Our starting design is an antibody Fv modelled against a DUF2147 domain-containing protein from the Sinorhizobium/Ensifer group. Every structure and binding outcome here comes from computation rather than measurement.

The target: MKIVIRRMMMATAVMLLTTGAAHADPIEGDFRTPKTGATAKVAACGASFCMTYTSGAFNGKQFAAFASTGNGKYSGKLIDFTNGGKEYTGKAEIAGSDIKVSGCVMGGLVCKDEIFKRL

The starting Fv: VH: EVQLLESGGGLVQPGGSLRLSCAASGFTFNFDVMAWVRQAPGKGLEWVSRIMKDPSNTHYADSVKGRFTISRDNSKNTLYLQMNSLRAEDTAVYYCAGALFYLDDETFSPDFDMKEHWGQGTLVTVSS VL: DIQMTQSPSSLSASVGDRVTITCRASQSIDNYLAWYQQKPGKAPKLLIYKASTLQTGVPSRFSGSGSGTEFSLTISGLQPDDFATYYCQQQDVEPFTFGQGTKVEIK

Co-folded model of the target and the binder:
Amino acid sequence: MKIVIRRMMMATAVMLLTTGAAHADPIEGDFRTPKTGATAKVAACGASFCMTYTSGAFNGKQFAAFASTGNGKYSGKLIDFTNGGKEYTGKAEIAGSDIKVSGCVMGGLVCKDEIFKRL
Amino acid sequence: EVQLLESGGGLVQPGGSLRLSCAASGFTFNFDVMAWVRQAPGKGLEWVSRIMKDPSNTHYADSVKGRFTISRDNSKNTLYLQMNSLRAEDTAVYYCAGALFYLDDETFSPDFDMKEHWGQGTLVTVSS
Amino acid sequence: DIQMTQSPSSLSASVGDRVTITCRASQSIDNYLAWYQQKPGKAPKLLIYKASTLQTGVPSRFSGSGSGTEFSLTISGLQPDDFATYYCQQQDVEPFTFGQGTKVEIK
Repeated sequence: MKIVIRRMMMATAVMLLTTGAAHADPIEGDFRTPKTGATAKVAACGASFCMTYTSGAFNGKQFAAFASTGNGKYSGKLIDFTNGGKEYTGKAEIAGSDIKVSGCVMGGLVCKDEIFKRL
Repeated sequence: EVQLLESGGGLVQPGGSLRLSCAASGFTFNFDVMAWVRQAPGKGLEWVSRIMKDPSNTHYADSVKGRFTISRDNSKNTLYLQMNSLRAEDTAVYYCAGALFYLDDETFSPDFDMKEHWGQGTLVTVSS
Repeated sequence: DIQMTQSPSSLSASVGDRVTITCRASQSIDNYLAWYQQKPGKAPKLLIYKASTLQTGVPSRFSGSGSGTEFSLTISGLQPDDFATYYCQQQDVEPFTFGQGTKVEIK
């Protein structure tokens, strides 16, 4: 039996609610951050993917919210809790089973890249 | 001591071409970013273009986009600016600049120190 | 492009004076602002970056302040060597635009 759910304005939205099988985005998962060894969870949060510490000094704090920009790349906000919660432009990309997370300033001229190892 | 030396300036007619070079000496590492900045006679500074250590990563001011091409040869520690379809408005002293960034490994953020070096400039005159 | 407006266009001051040059950005640039000194016939010299970080070797009489859209360069105890034109530059969003310059003349 085929179930079709439509939004009033778009035919392509028709299948979205019925195709919600557990297909995780490649960025989702549990990771170890390299600097402190703290763990983090990356999970869908509305239209974005939120990154939240799951251990360490900032356990329970969300430090990033990224949207997909296609081709295994993501962008959004990155928060530094050791510097008063200052926000940075954040980027992420799929790196095999891992993800590379970057904080950038000066229009992207200065970036700090970290590889989050998948657990 | 780090030194930057521009060359290739001169007099050229409108519609002509020139290639500027900037040779870096006095250190064994390549700059993280190199740039061209120009100054028309009696005028202020204008940012023209920059290129990252990865030479495919470039950016141009709108006034030169499509006419100028920035490139670098990391093995020779040399920056280039190919200038085509030159206009009178391109008349300026062209400065080469390079920057090194130093990031602290102990923080999550891209906080940085910077060292910046400039050449002495080379004059380009575009006149009939 | 982000427009940078400097004030004043020129000033005259005596040795020992405190002078302040201001720079306004057409949109927030956080603290990514640099100040340059340029003497006639010479390349610009970086004095300050990130609004208030003094470049190595720059005399401590130079200081910078501000964030967002409003910035200033202060020279405390003006010296004869400080005769120059000063430029602000935003370094937040490319193209990294300059202000029009402020000429400082020493009497």

We number sequentially along each chain. Heavy-chain CDR-H3 lies across the target's strands, reaching Y88, V105, V110 and K112. Both chains gather around target M106 and L109, and light-chain D30 forms a salt bridge with target K86. We compare each variant with the working design, the best up to that point.

## Heavy-chain T107D

We begin in CDR-H3 with T107D, and computed binding stays level. The side-chain hydrogen bond moves from target K112 to T82, but the new negative charge lies near target D80. Gain and cost may cancel, and we keep threonine.

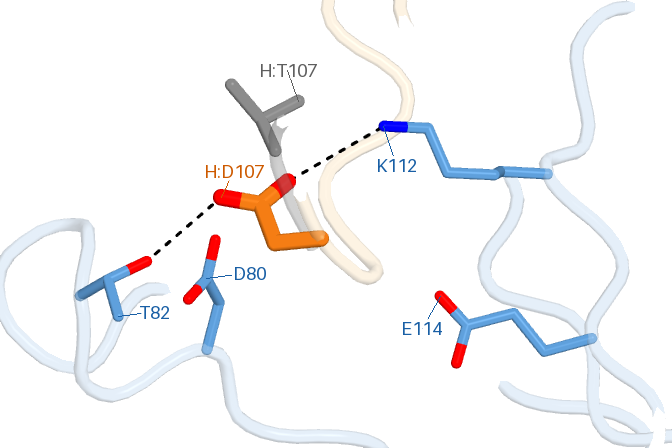
Heavy-chain T107D near target D80, T82 and K112, with the old binder overlaid on the new pose: old side chain gray, new orange, target blue. Each close-up shows one of several predicted models, with close polar atoms joined by dashes; the description keeps to bonds found in a majority of the models.

## Heavy-chain S109T

For S109T, the predicted effect is neutral. Threonine keeps serine's contacts with target D80 and Y88 and adds a hydrogen bond to D80. Another small hydroxyl residue evidently fits, but serine stays.

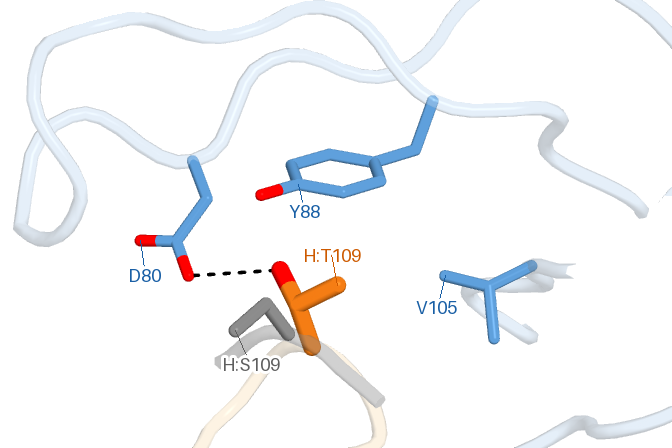
Heavy-chain S109T with target D80, Y88 and V105.

## Heavy-chain F112L

F112L is computed to be unfavorable. The CDR-H3 phenylalanine spans target V105, M106 and V110, while leucine misses M106. This hydrophobic patch seems to need the ring's breadth.

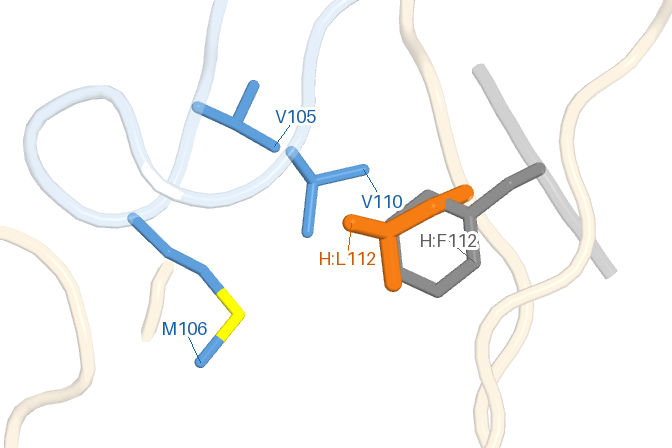
Heavy-chain F112L with target V105, M106 and V110.

## Heavy-chain R50M

With R50M in CDR-H2, the modelled interface deteriorates. Methionine rests against target L109, which arginine only grazes. However, heavy-chain F112 and light-chain Q91 both lose target M106, which may outweigh that local gain.

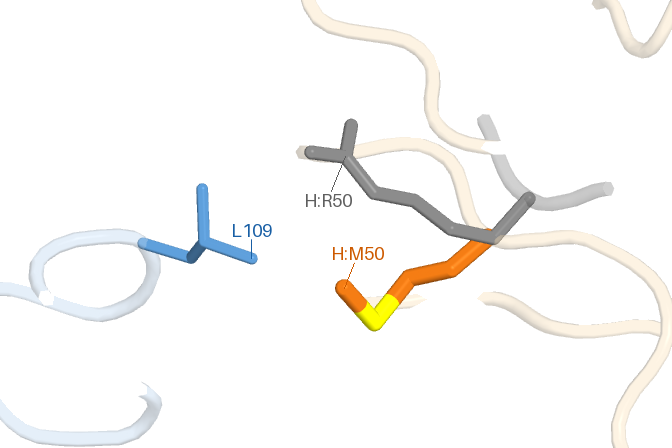
Heavy-chain R50M beside target L109.

## Light-chain F96P

F96P, in CDR-L3, scores level with the working design. Proline gives up the ring's contact with target L109, while heavy-chain F108 picks up target F116. The ring appears dispensable here, though we retain it.

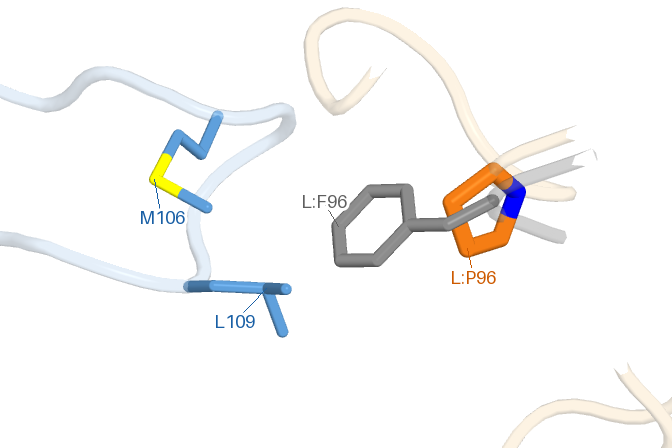
Light-chain F96P with target M106 and L109.

## Light-chain E94L

Nearby, E94L leaves computed binding essentially unchanged. Glutamate brushes target L109, and leucine brushes G107. A hydrophobic side chain probably has little to bury at this edge, and we pass it over.

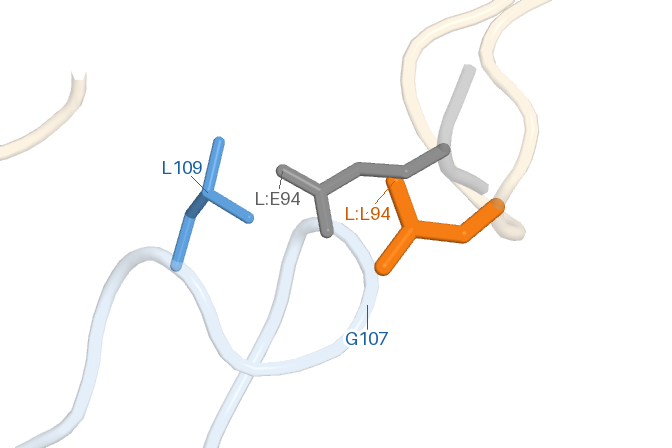
Light-chain E94L with target G107 and L109.

## Heavy-chain F112V

Back in CDR-H3, F112V scores below the working design. Valine reaches only target V110, losing V105 and M106. As with leucine, hydrophobicity without reach seems insufficient.

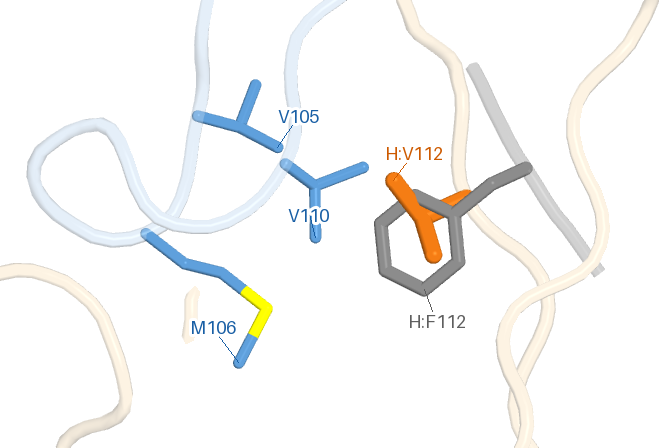
Heavy-chain F112V with target V105, M106 and V110.

## Heavy-chain E106P

The predicted effect of E106P is negative. Glutamate only skims target K35 and K112, and proline skims K112, so direct contacts explain little. Proline may restrict the loop, or the acid's attraction to those lysines may be missed.

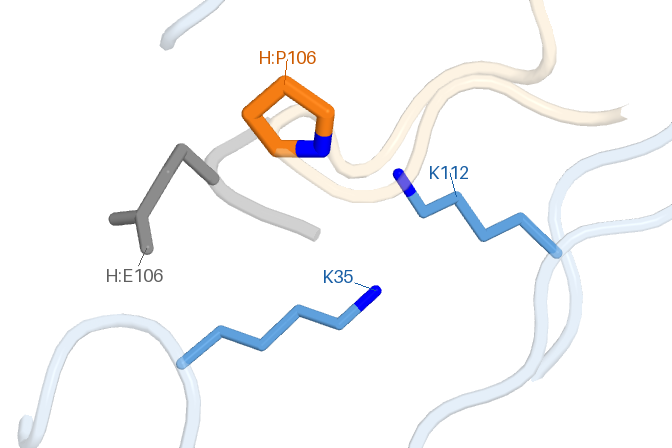
Heavy-chain E106P near target K35 and K112.

## Heavy-chain T107D+P110L

With T107D+P110L, the modelled interface improves. Leucine keeps proline's contacts with target Y88 and G103 through V105, and extends to C111 and K112. Aspartate now hydrogen-bonds to target T33, T36 and the backbone of K35 and T36, despite the like charge of E114 nearby.

T107D alone was neutral, so replacing proline matters, perhaps by letting the loop settle differently. We cannot tell whether leucine alone would suffice. Both mutations enter the working design.

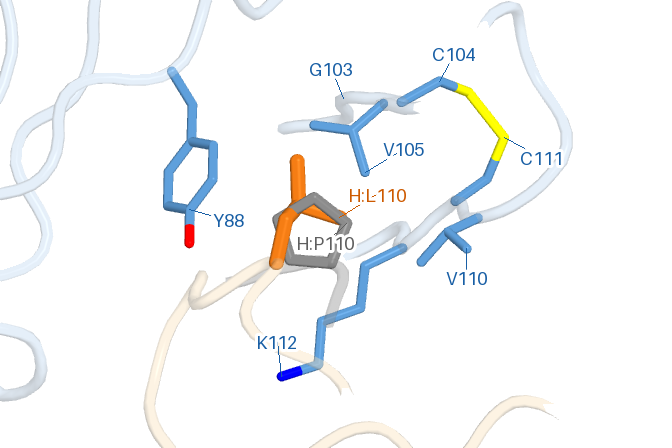
Heavy-chain P110L with target Y88, G103, V105, C111 and K112.

## Heavy-chain S109Y

When we introduce S109Y, computed binding goes down. Serine now hydrogen-bonds to target D80 and, through its backbone, to K112. Tyrosine loses both and leans against N83, suggesting it is too bulky for serine's place.

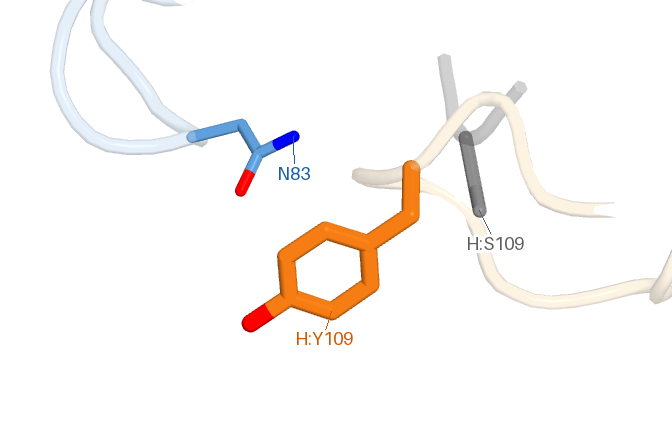
Heavy-chain S109Y near target N83, with the old binder overlaid on the new pose.

## Light-chain N31I

N31I, in CDR-L1, is computed to be strongly unfavorable. Asparagine only brushes target K86, and isoleucine finds no lasting partner. That hardly explains so large a drop, although heavy-chain D107 also loses hydrogen bonds to target T33 and K35, hinting at a wider shift.

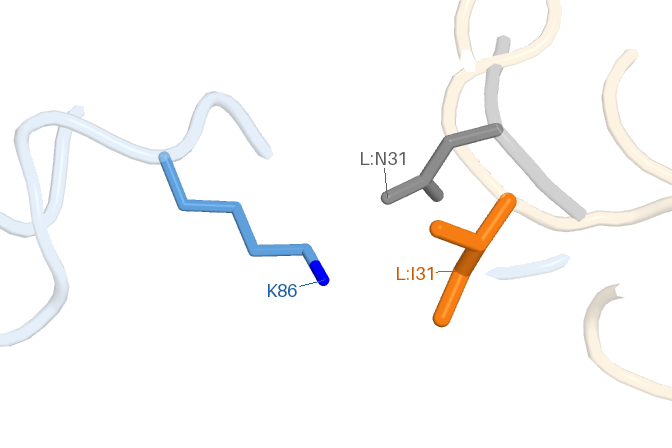
Light-chain N31I near target K86.

## Light-chain D92S

D92S, in CDR-L3, scores below the working design. The backbone hydrogen bond to target G107 survives, so the cause is not evident locally. Farther off, heavy-chain D104 loses its salt bridge to target K112, which may contribute.

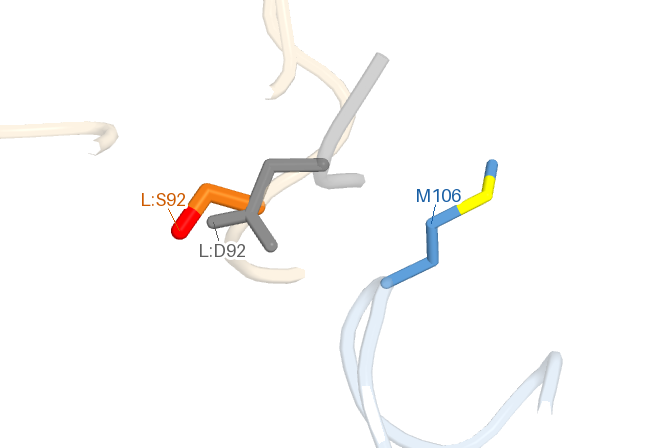
Light-chain D92S near target M106.

## Heavy-chain V33K+D105L

With V33K+D105L, the modelled interface deteriorates sharply. In CDR-H1, lysine largely forfeits valine's contact with target L109. In CDR-H3, leucine trades a salt bridge with target K35 for contact with K112 and E114. Charge beside a hydrophobic residue and a lost ion pair could both hurt, and we cannot separate them.

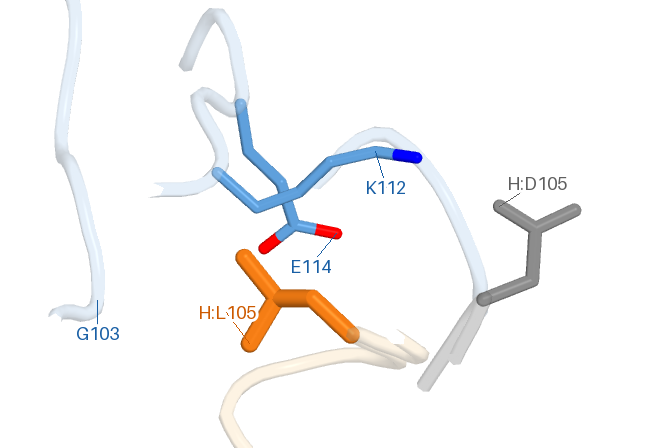
Heavy-chain D105L with target G103, K112 and E114, with the old binder overlaid on the new pose.

## Heavy-chain S109R

For S109R, the predicted effect is negative. We might expect arginine to pair with target D80, but it lies against N83 and loses serine's hydrogen bonds. Together with tyrosine and the tolerated threonine, this suggests a preference for small residues.

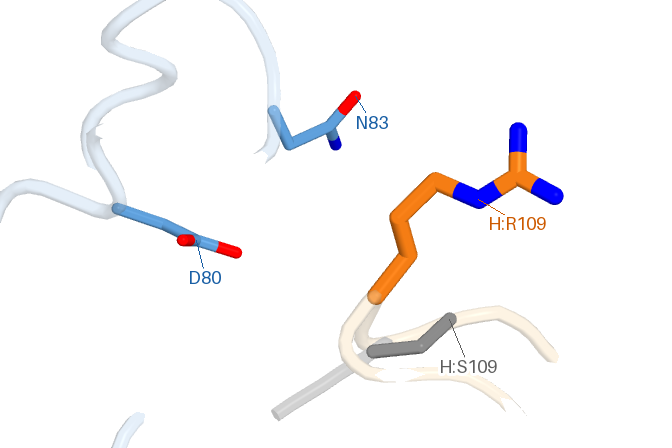
Heavy-chain S109R near target D80 and N83, with the old binder overlaid on the new pose.

## Heavy-chain F108L

F108L is computed to be favorable. Phenylalanine sits against target L78, V101 and E114. Leucine exchanges L78 for F63 and F116 and keeps the backbone hydrogen bond to E114. Its branched shape may fit better among these aromatic residues, and we carry it forward.

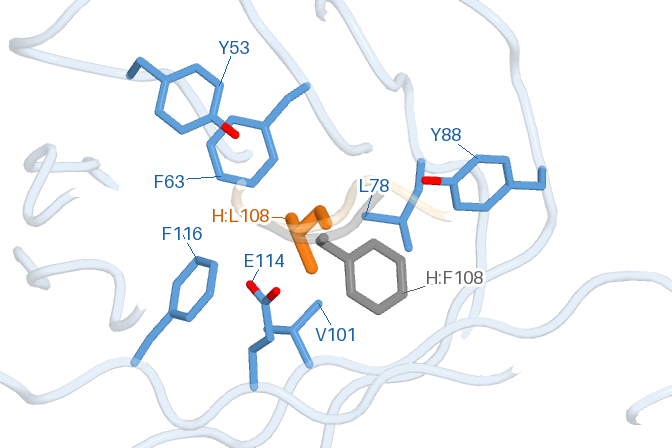
Heavy-chain F108L among target F63, L78, V101, E114 and F116.

## Heavy-chain D107F+L108F

D107F+L108F scores far below the working design. F107 touches target P34, K35 and E114, but its ring cannot make aspartate's hydrogen bonds. F108 loses target F63 and undoes the previous gain. Both plausibly contribute, though D107F is not tested alone.

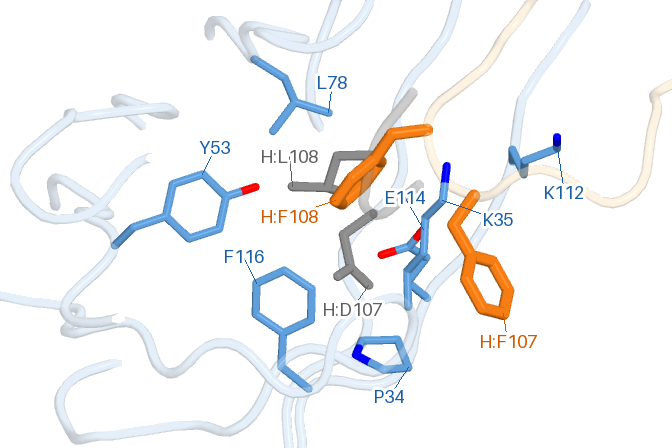
Heavy-chain D107F+L108F with target P34, K35, L78, E114 and F116.

## Heavy-chain L103F

With L103F in CDR-H3, computed binding goes up. Phenylalanine keeps leucine's contacts with target V110 and K112 and also reaches V105. The broader ring probably covers this patch more fully, and we adopt it.

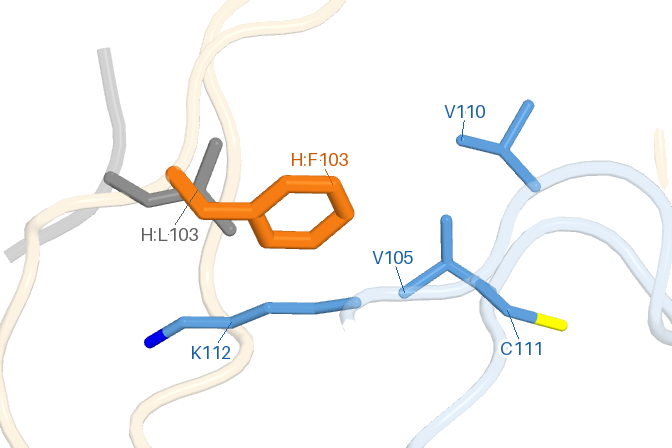
Heavy-chain L103F with target V105, V110 and K112.

## What this target wants

Our best design carries heavy-chain L103F+T107D+F108L+P110L. Its interface is confidently modelled, and its predicted binding is far above the start.

The final Fv: VH: EVQLLESGGGLVQPGGSLRLSCAASGFTFNFDVMAWVRQAPGKGLEWVSRIMKDPSNTHYADSVKGRFTISRDNSKNTLYLQMNSLRAEDTAVYYCAGALFYFDDEDLSLDFDMKEHWGQGTLVTVSS VL: DIQMTQSPSSLSASVGDRVTITCRASQSIDNYLAWYQQKPGKAPKLLIYKASTLQTGVPSRFSGSGSGTEFSLTISGLQPDDFATYYCQQQDVEPFTFGQGTKVEIK

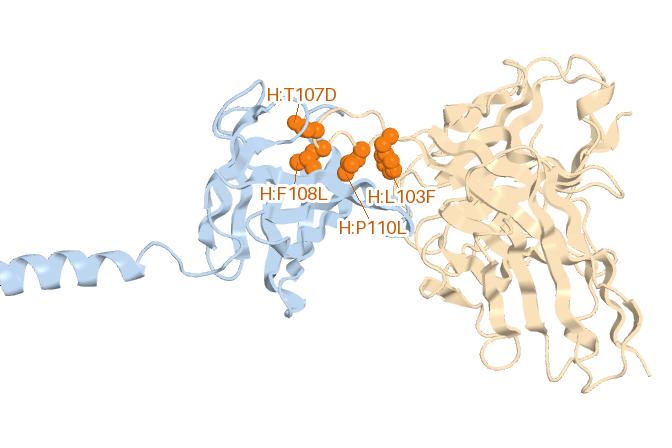
The final complex, with the target pale blue, the binder pale orange and the mutated side chains as orange spheres.

The predictions favor an interface carried by CDR-H3, with side chains matched by shape. Aromatic rings at heavy-chain 103 and 112 cover the target's V105, M106 and V110 patch. Leucine suits heavy-chain 108, among target F63, L78 and F116, and heavy-chain 110, against target Y88 and G103.

Polar contacts complete the fit. Heavy-chain D107, in combination with L110, hydrogen-bonds to target T33 through T36. Heavy-chain 109 favors a small hydroxyl residue, and the loop's backbone engages target K112 and E114.

The predictions argue against shrinking heavy-chain F112, adding bulk at heavy-chain 109, placing proline at heavy-chain 106, or combining V33K+D105L in that chain. They also favor keeping heavy-chain R50 and light-chain N31 and D92, whose replacement lowers computed binding even though their side chains make little direct contact where we test them.